Biochemist: The target is a DprA winged helix domain-containing protein from Luteitalea sp. TBR-22, possibly just one domain of it: MAFRLLLSGGMNQRAHPSFNRPEALQRVVGEYLEMPGLSLSASQAARLWHLDARQCEQLLEVLVDRHFLHRTSRGLYVRPSQH

The starting binder is a 126-residue nanobody, numbered sequentially along the chain: EVQLVESGGGLVQAGDSLRLSCTASGRTSSIFYMAWFRQAPGKEREFVSVIDWSDGSTDYADSVRGRFSISADSAKNTVYLQMNSLKPEDTAVYYCAVITLELLIKHAGRGLEFHWGQGTQVTVSS

Modelled complex:
């Protein structure tokens, strides 16, 4: 349930809500690296990681734009295949 | 890798304005955030301002909010810090910093890491 917090280190001590965005990005990247087969919709990810739904979708889309994630036709965010 | 070059520091009087620049080169396509930090003598490096490279949203430390403004020219891979109404307590070395996809992957699970520039000195005399 909450075992991801150890990997995020400093997220639970944030003083500035908007400055939390880089920490949230680090957290999401770490989750997908730890679980490469992870497949989540934006709403599933927001519930799983207890993130604001709009901010979570924005983070996932940024990771798609940078080619870290791929958004499937069904709206799921996954790591692209490695060749 | 990303290289960062800061410029625009100097000696000014209290109440003056100054504009810092930081240009990124190298593998710049993976930049997520660019930020300014500062370090005064005998103090820890502290956050000043950040800009999200994807949507242009910004944030500021409370001590500079309303006086400093961060902006970007993405075509030039350059971020600016406009510093108005400078005070002697703003005296510090100002560091440009960047978060890239490579850094996020390399340091996953180890907390947030920045790539740092060399810094530019800002001195505000009373």
């Amino acid at each position: 349930m909450a075992f991801r917090l150890l990997l995020s280190g400093g997220m639970n001590q944030r003083a500035h809500p908007s400055f939390n965005r880089p920490e949230a990005l680090q957290r999401v990247v770490g989750e997908y690296l730890e679980m490469p087969g992870l497949s989540l919709s934006a709403s599933q990810a927001a519930r799983l990681w207890h993130l604001d739904a709009r901010q979570c979708e924005q983070l996932l889309e940024v990771l798609v734009d940078r080619h870290f994630l791929h958004r499937t036709s069904r709206g799921l965010y996954v790591r692209p295949s490695q060749h | 890798e990303v290289q960062l070059v800061e410029s625009g520091g100097g000696l000014v009087q209290a109440g003056d304005s100054l504009r810092l620049s930081c240009t990124a080169s190298g593998r710049t396509s993976s930049i997520f955030y660019m930020a300014w930090f500062r370090q005064a003598p005998g103090k820890e490096r502290e956050f000043v301002s950040v800009i999200d490279w994807s949507d242009g949203s910004t944030d500021y430390a409370d001590s500079v909010r309303g006086r400093f403004s961060i902006s970007a020219d993405s075509a030039k891979n350059t971020v600016y810090l406009q510093m108005n109404s400078l005070k002697p307590e703003d005296t510090a070395v100002y560091y440009c910093a960047v978060i890239t996809l490579e850094l996020l992957i390399k340091h996953a699970g180890r907390g947030l890491e920045f790539h740092w520039g060399q810094g530019t000195q800002v001195t505000v005399s009373s």

How does it sit?

Structural biologist: Every structure and outcome here is computed, with nothing measured. In CDR1, Phe32 rests against the target's helical Leu25, Val62, Leu63 and Arg66, Ile31 makes a backbone hydrogen bond to Arg66, and Tyr33 lies on the target's Arg21 and Pro22. Asp52 and Asp55 of CDR2 form salt bridges with that Arg21. CDR3 spreads Leu101, Leu104, Ile105 and Leu112 over the target's Pro22, Leu25, Gln26, Val29, Leu33 and Phe68, while its His107 backbone bonds to Gln26.

Biochemist: What does Phe32→Glu do in the first round?

Structural biologist: It is predicted to be tolerated, with no real change, so the starting design remains the current lead. Glu32 keeps the target's Leu25, loses Val62 and Leu63, and forms a salt bridge with Arg66. The pose shifts and CDR3 loses some hydrophobic contacts, though Ile105 gains the target's Val29. The charge pairing may offset the lost packing.

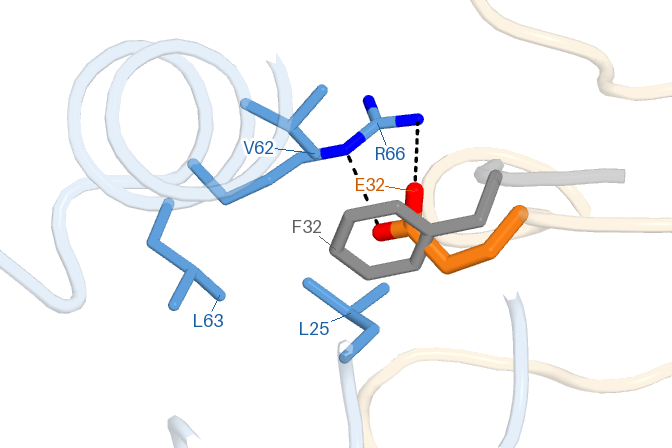
Phe32→Glu beside target Leu25, Val62, Leu63 and Arg66, with the old side chain gray, the new one orange and target residues blue. Only one of the repeated predictions is pictured each time, with dashes for its possible hydrogen bonds; the text goes by what most predictions agree on, which may be fewer bonds.

Biochemist: And Ser30→Asp, also in CDR1?

Structural biologist: Predicted binding is about the same, and the substitution is not kept. Serine only grazes the target's Arg66, as does aspartate in a shifted pose. No salt bridge appears despite the opposite charges.

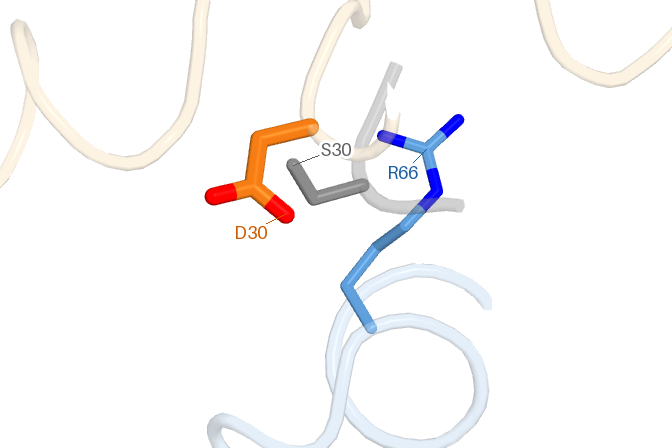
Ser30→Asp near target Arg66.

Biochemist: What about Gly109→His with Leu112→Tyr in CDR3?

Structural biologist: The pair comes out behind in the prediction. Gly109 has no stable contact, while Leu112 lies on the target's Pro22 and Gln26. The variant cannot be placed reliably, so its contacts are unknown, and either substitution could be responsible.

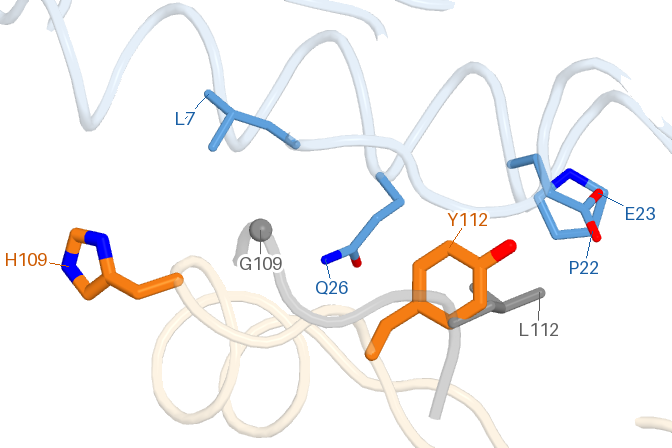
Gly109→His and Leu112→Tyr, overlaid on the earlier pose, near target Pro22, Glu23 and Gln26.

Biochemist: Suppose Gly109→Leu comes with Gly111→Trp.

Structural biologist: Predicted binding is weaker, and no dependable pose emerges. Of the two glycines, only Gly111 even brushes the target, at Gln26. Glycine permits turns that other residues strain to make, so the loop may need that freedom, or may lack room for bulk.

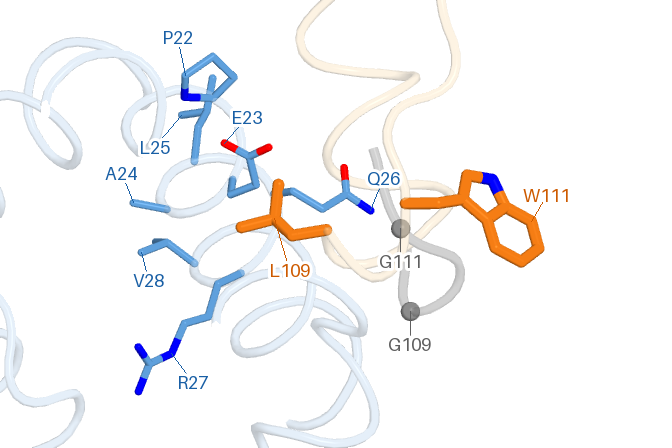
Gly109→Leu and Gly111→Trp, overlaid on the earlier pose, beside target residues Pro22 to Val28.

Biochemist: How does Leu103→Thr in CDR3 fare?

Structural biologist: It is predicted to be advantageous and becomes the current lead. Neither side chain holds a contact with the target. The backbone hydrogen bond to the target's Gln26 passes from His107 to Leu104, and the binder's Glu113 reaches the target's Ala2. A smaller, more polar residue may help the loop settle, but the contacts offer no direct explanation.

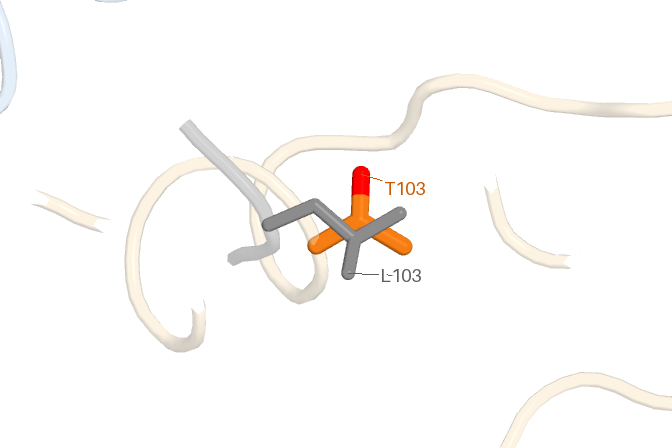
Leu103→Thr, with no target residue close enough to be drawn.

Biochemist: With Thr103 in place, what do Phe32→Leu and Leu104→Met do?

Structural biologist: Predicted binding is much stronger, and both enter the current lead. Leu32 keeps the target's Leu25 and Arg66 but releases Val62 and Leu63. Met104 trades the target's Val29 for Pro22, retaining Leu25 and Gln26 along with the backbone bond. The pose shifts, His107 regains its bond to Gln26, and Glu113 leaves the target's Ala2. A smaller residue at 32 and a flexible one at 104 may fit better around that shared Leu25, though the credit cannot be divided.

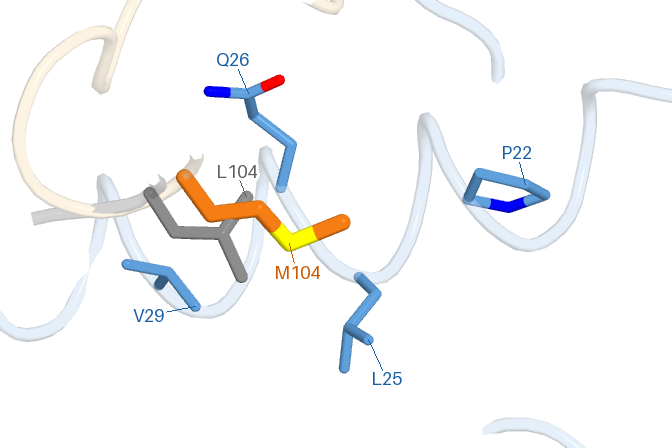
Leu104→Met against target Pro22, Leu25, Gln26 and Val29.

Biochemist: What happens with Tyr33→His in CDR1?

Structural biologist: It falls far behind in the prediction. In the current lead, Tyr33 rests on the target's Pro22. Histidine keeps that contact, adds the target's Phe19 and hydrogen-bonds to the backbone of Asn20. Those gains do not explain the loss, though a smaller, more polar ring may cover this surface less well.

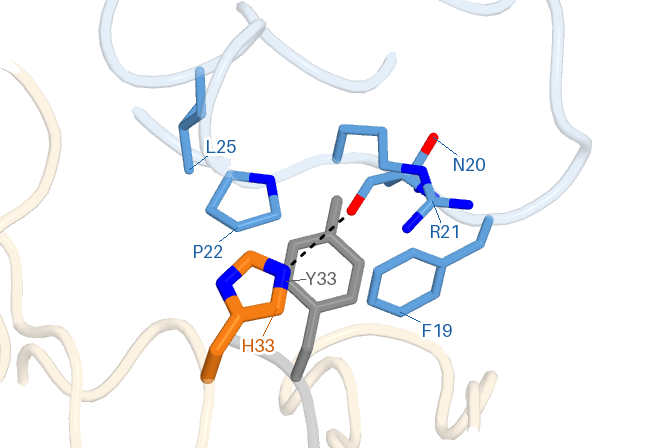
Tyr33→His near target Phe19, Asn20 and Pro22.

Biochemist: And Leu32→Ile, next door?

Structural biologist: That is predicted to be very damaging. Leucine sits against the target's Leu25 and Arg66, whereas the isoleucine variant has no trustworthy placement. Isoleucine branches right beside the backbone, unlike leucine, phenylalanine or glutamate, so shape is a plausible cause.

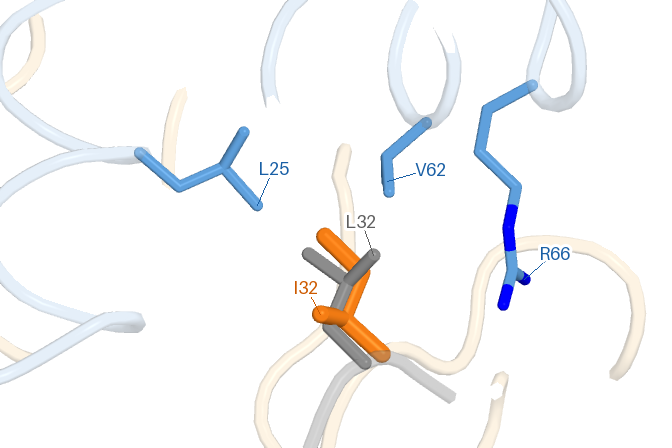
Leu32→Ile near target Leu25, Val62 and Arg66.

Biochemist: What does the round with Leu112→Trp show?

Structural biologist: Predicted binding is weaker. Leu112 now touches the target's Phe19, Pro22, Glu23 and Gln26; tryptophan loses Phe19, and the pose moves. The binder's Leu101 leaves the target's Phe68 for Arg66, Met104 picks up Val29, and Gly109 replaces His107 in bonding to Gln26. The large ring seems to push CDR3 into a less favorable arrangement.

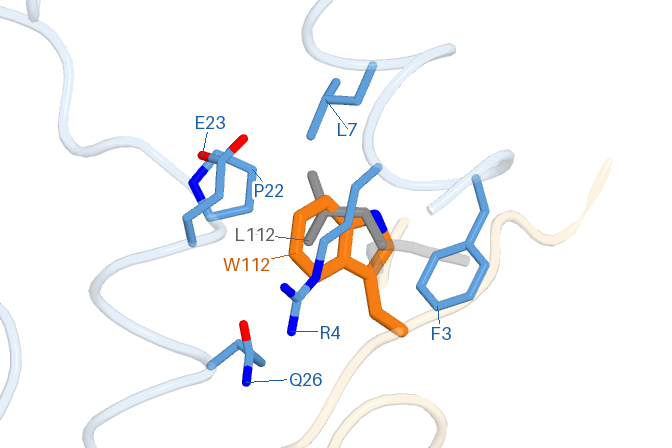
Leu112→Trp near target Pro22, Glu23 and Gln26, with the old binder overlaid on the new pose.

Biochemist: How about Tyr33→Phe together with Met104→Leu?

Structural biologist: This variant comes out far behind in the prediction. In a shifted pose, Phe33 adds the target's Arg21 and Leu25 to Pro22. Leu104 swaps the target's Pro22 for Val29 and lacks the backbone bond to Gln26. The missing tyrosine hydroxyl, the return to a branched side chain at 104, or both could matter.

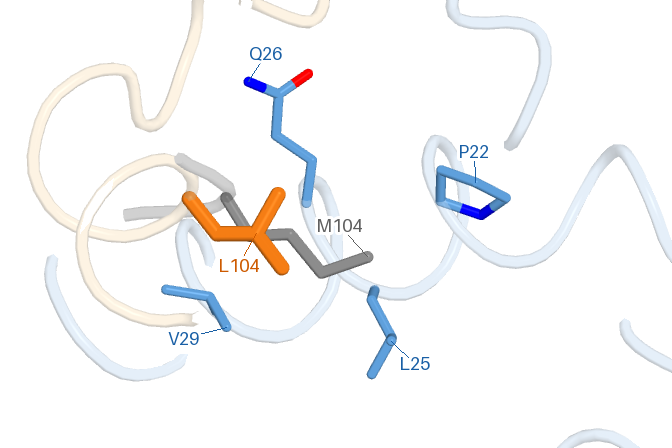
Met104→Leu beside target Pro22, Leu25, Gln26 and Val29.

Biochemist: And Leu112→Arg with Glu113→Asp?

Structural biologist: Predicted binding is much weaker, and the binder's placement becomes uncertain. Glu113 has no lasting contact in the current lead, but Leu112 covers four target residues. Arginine might in principle pair with the target's Glu23, yet losing the hydrophobic packing may cost more. The aspartate's share is unknown.

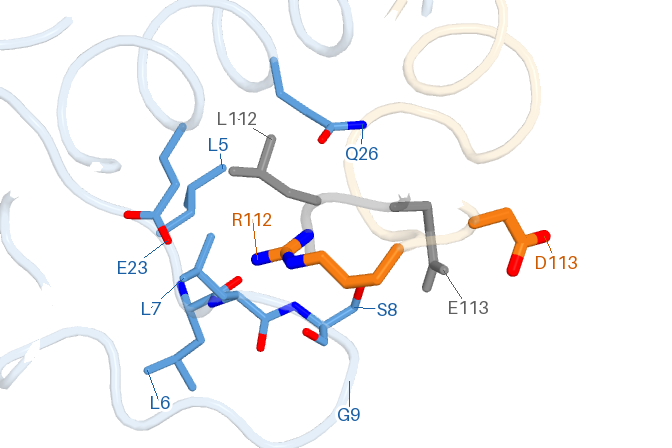
Leu112→Arg and Glu113→Asp, overlaid on the earlier pose, near target Leu7, Glu23 and Gln26.

Biochemist: What if Ile99→Pro accompanies Leu112→Trp in CDR3?

Structural biologist: The combination is predicted to be highly damaging, and it yields no reliable pose. Ile99 only skims the target's Pro22, which Leu112 also contacts. Tryptophan alone costs less, suggesting that proline adds harm, perhaps by constraining the backbone at the base of the loop.

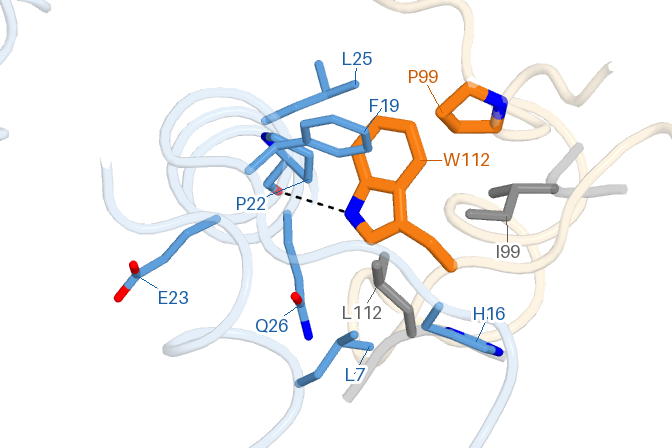
Ile99→Pro and Leu112→Trp near target Phe19, Pro22, Glu23 and Gln26.

Biochemist: Where does Ser54→Ile in CDR2, with Glu113→Ser, land?

Structural biologist: Behind the current lead in the prediction. Ile54 packs against the target's Val62, which serine hardly reaches, and Ser113 meets the target's Phe3. The pose shifts, and the binder's Asp59 gains a salt bridge with the target's Arg21. These added contacts leave the decline unexplained.

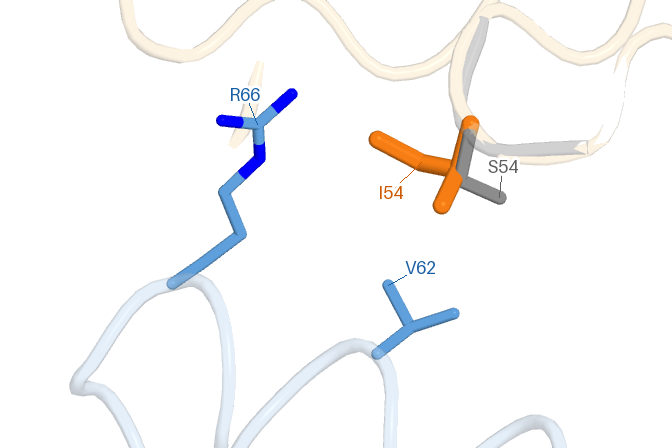
Ser54→Ile beside target Val62 and Arg66, with the old binder overlaid on the new pose.

Biochemist: What does Tyr33→Arg do?

Structural biologist: Predicted binding is far weaker, with no credible pose to inspect. A flexible, charged chain replaces the ring lying on the target's Pro22, close to its positive Arg21. Together with the histidine result, this suggests the site prefers a large, uncharged aromatic.

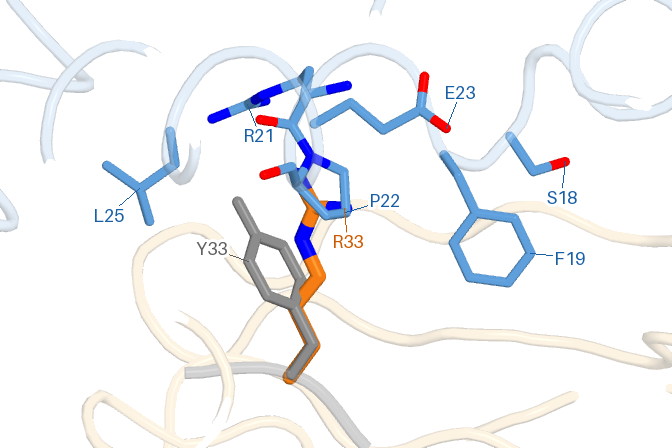
Tyr33→Arg, overlaid on the earlier pose, near target Phe19, Arg21 and Pro22.

Biochemist: And Ile99→Met paired with Met104→Leu?

Structural biologist: They come out far behind in the prediction, and the docking is unresolved. The current lead has Ile99 at the edge of the target's Pro22, and Met104 across Pro22, Leu25 and Gln26. Both pairs that restore Leu104 fare badly, which hints that methionine matters, although neither isolates it.

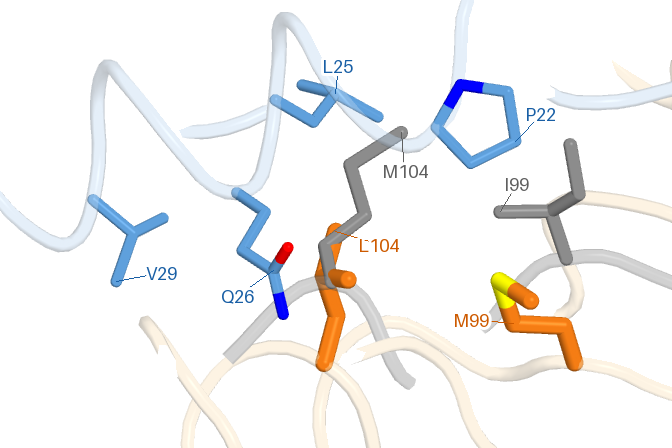
Ile99→Met and Met104→Leu near target Pro22, Leu25, Gln26 and Val29.

Biochemist: What comes of Asp59→Tyr in CDR2?

Structural biologist: Predicted binding is stronger, and this becomes the current lead. Aspartate touches and hydrogen-bonds to the target's Ser18. Tyrosine gives that up to lie against the target's Leu7, His16 and Phe19. Its ring probably buries a largely hydrophobic patch that a short, charged side chain cannot use.

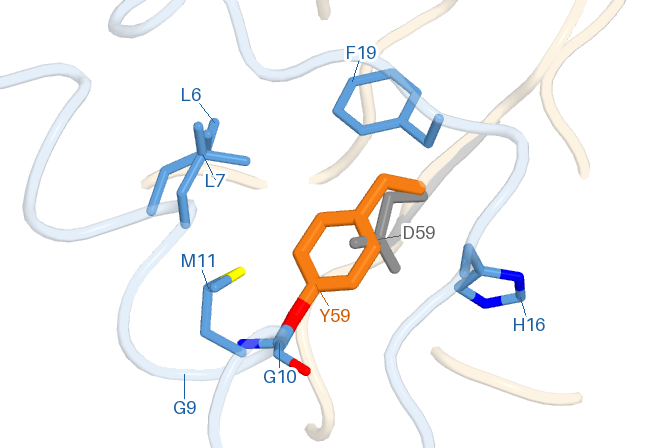
Asp59→Tyr against target Leu7, His16 and Phe19, with the old binder overlaid on the new pose.

Biochemist: And Leu101→Lys in CDR3?

Structural biologist: It is predicted to be severely damaging. Leu101 rests on the target's Phe68, while the lysine variant finds no convincing pose. Putting a positive charge on that hydrophobic contact, near the target's Arg66, is probably unfavorable.

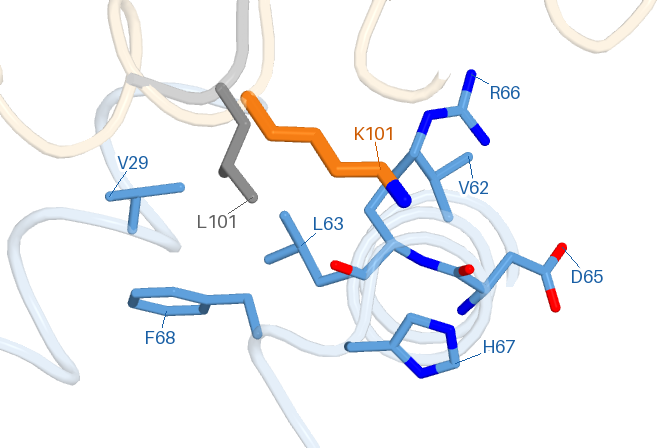
Leu101→Lys, overlaid on the earlier pose, near target Val29, Arg66 and Phe68.

Biochemist: Which design is best overall?

Structural biologist: The one carrying Phe32→Leu, Asp59→Tyr, Leu103→Thr and Leu104→Met. Its predicted binding is much stronger than the starting design's, and its interface is modelled with confidence. Its sequence is: EVQLVESGGGLVQAGDSLRLSCTASGRTSSILYMAWFRQAPGKEREFVSVIDWSDGSTYYADSVRGRFSISADSAKNTVYLQMNSLKPEDTAVYYCAVITLETMIKHAGRGLEFHWGQGTQVTVSS

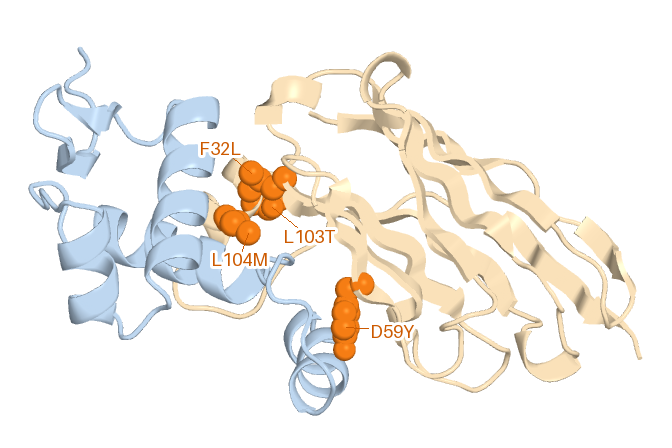
The whole final complex, with the target pale blue, the binder pale orange and the side chains that differ from the start as orange spheres.

Biochemist: So what does this target want from a binder?

Structural biologist: The predictions favor broad hydrophobic coverage. Around the target's Pro22, Leu25 and Gln26, they favor the binder's Leu32 and flexible Met104 as a pair, with leucine at 112. Tyrosine suits 33, where it finally covers the target's Phe19 and Pro22 and bonds to the Asn20 backbone, and also 59, against Leu7, His16 and Phe19. Aliphatic Leu101 and Ile105 cover the target's Phe68, and Ile31 and His107 supply backbone bonds to its Arg66 and Gln26. The binder's Phe47 and Phe114 extend the interface to the target's Leu6 and Phe3. Away from the contact surface, threonine is preferred to leucine at 103.

The predictions disfavor isoleucine at binder position 32, histidine or arginine at 33, lysine at 101 and tryptophan at 112. On evidence from paired substitutions, they also discourage proline at 99 and bulk in place of the CDR3 glycines. Extra contacts alone do not guarantee stronger predicted binding.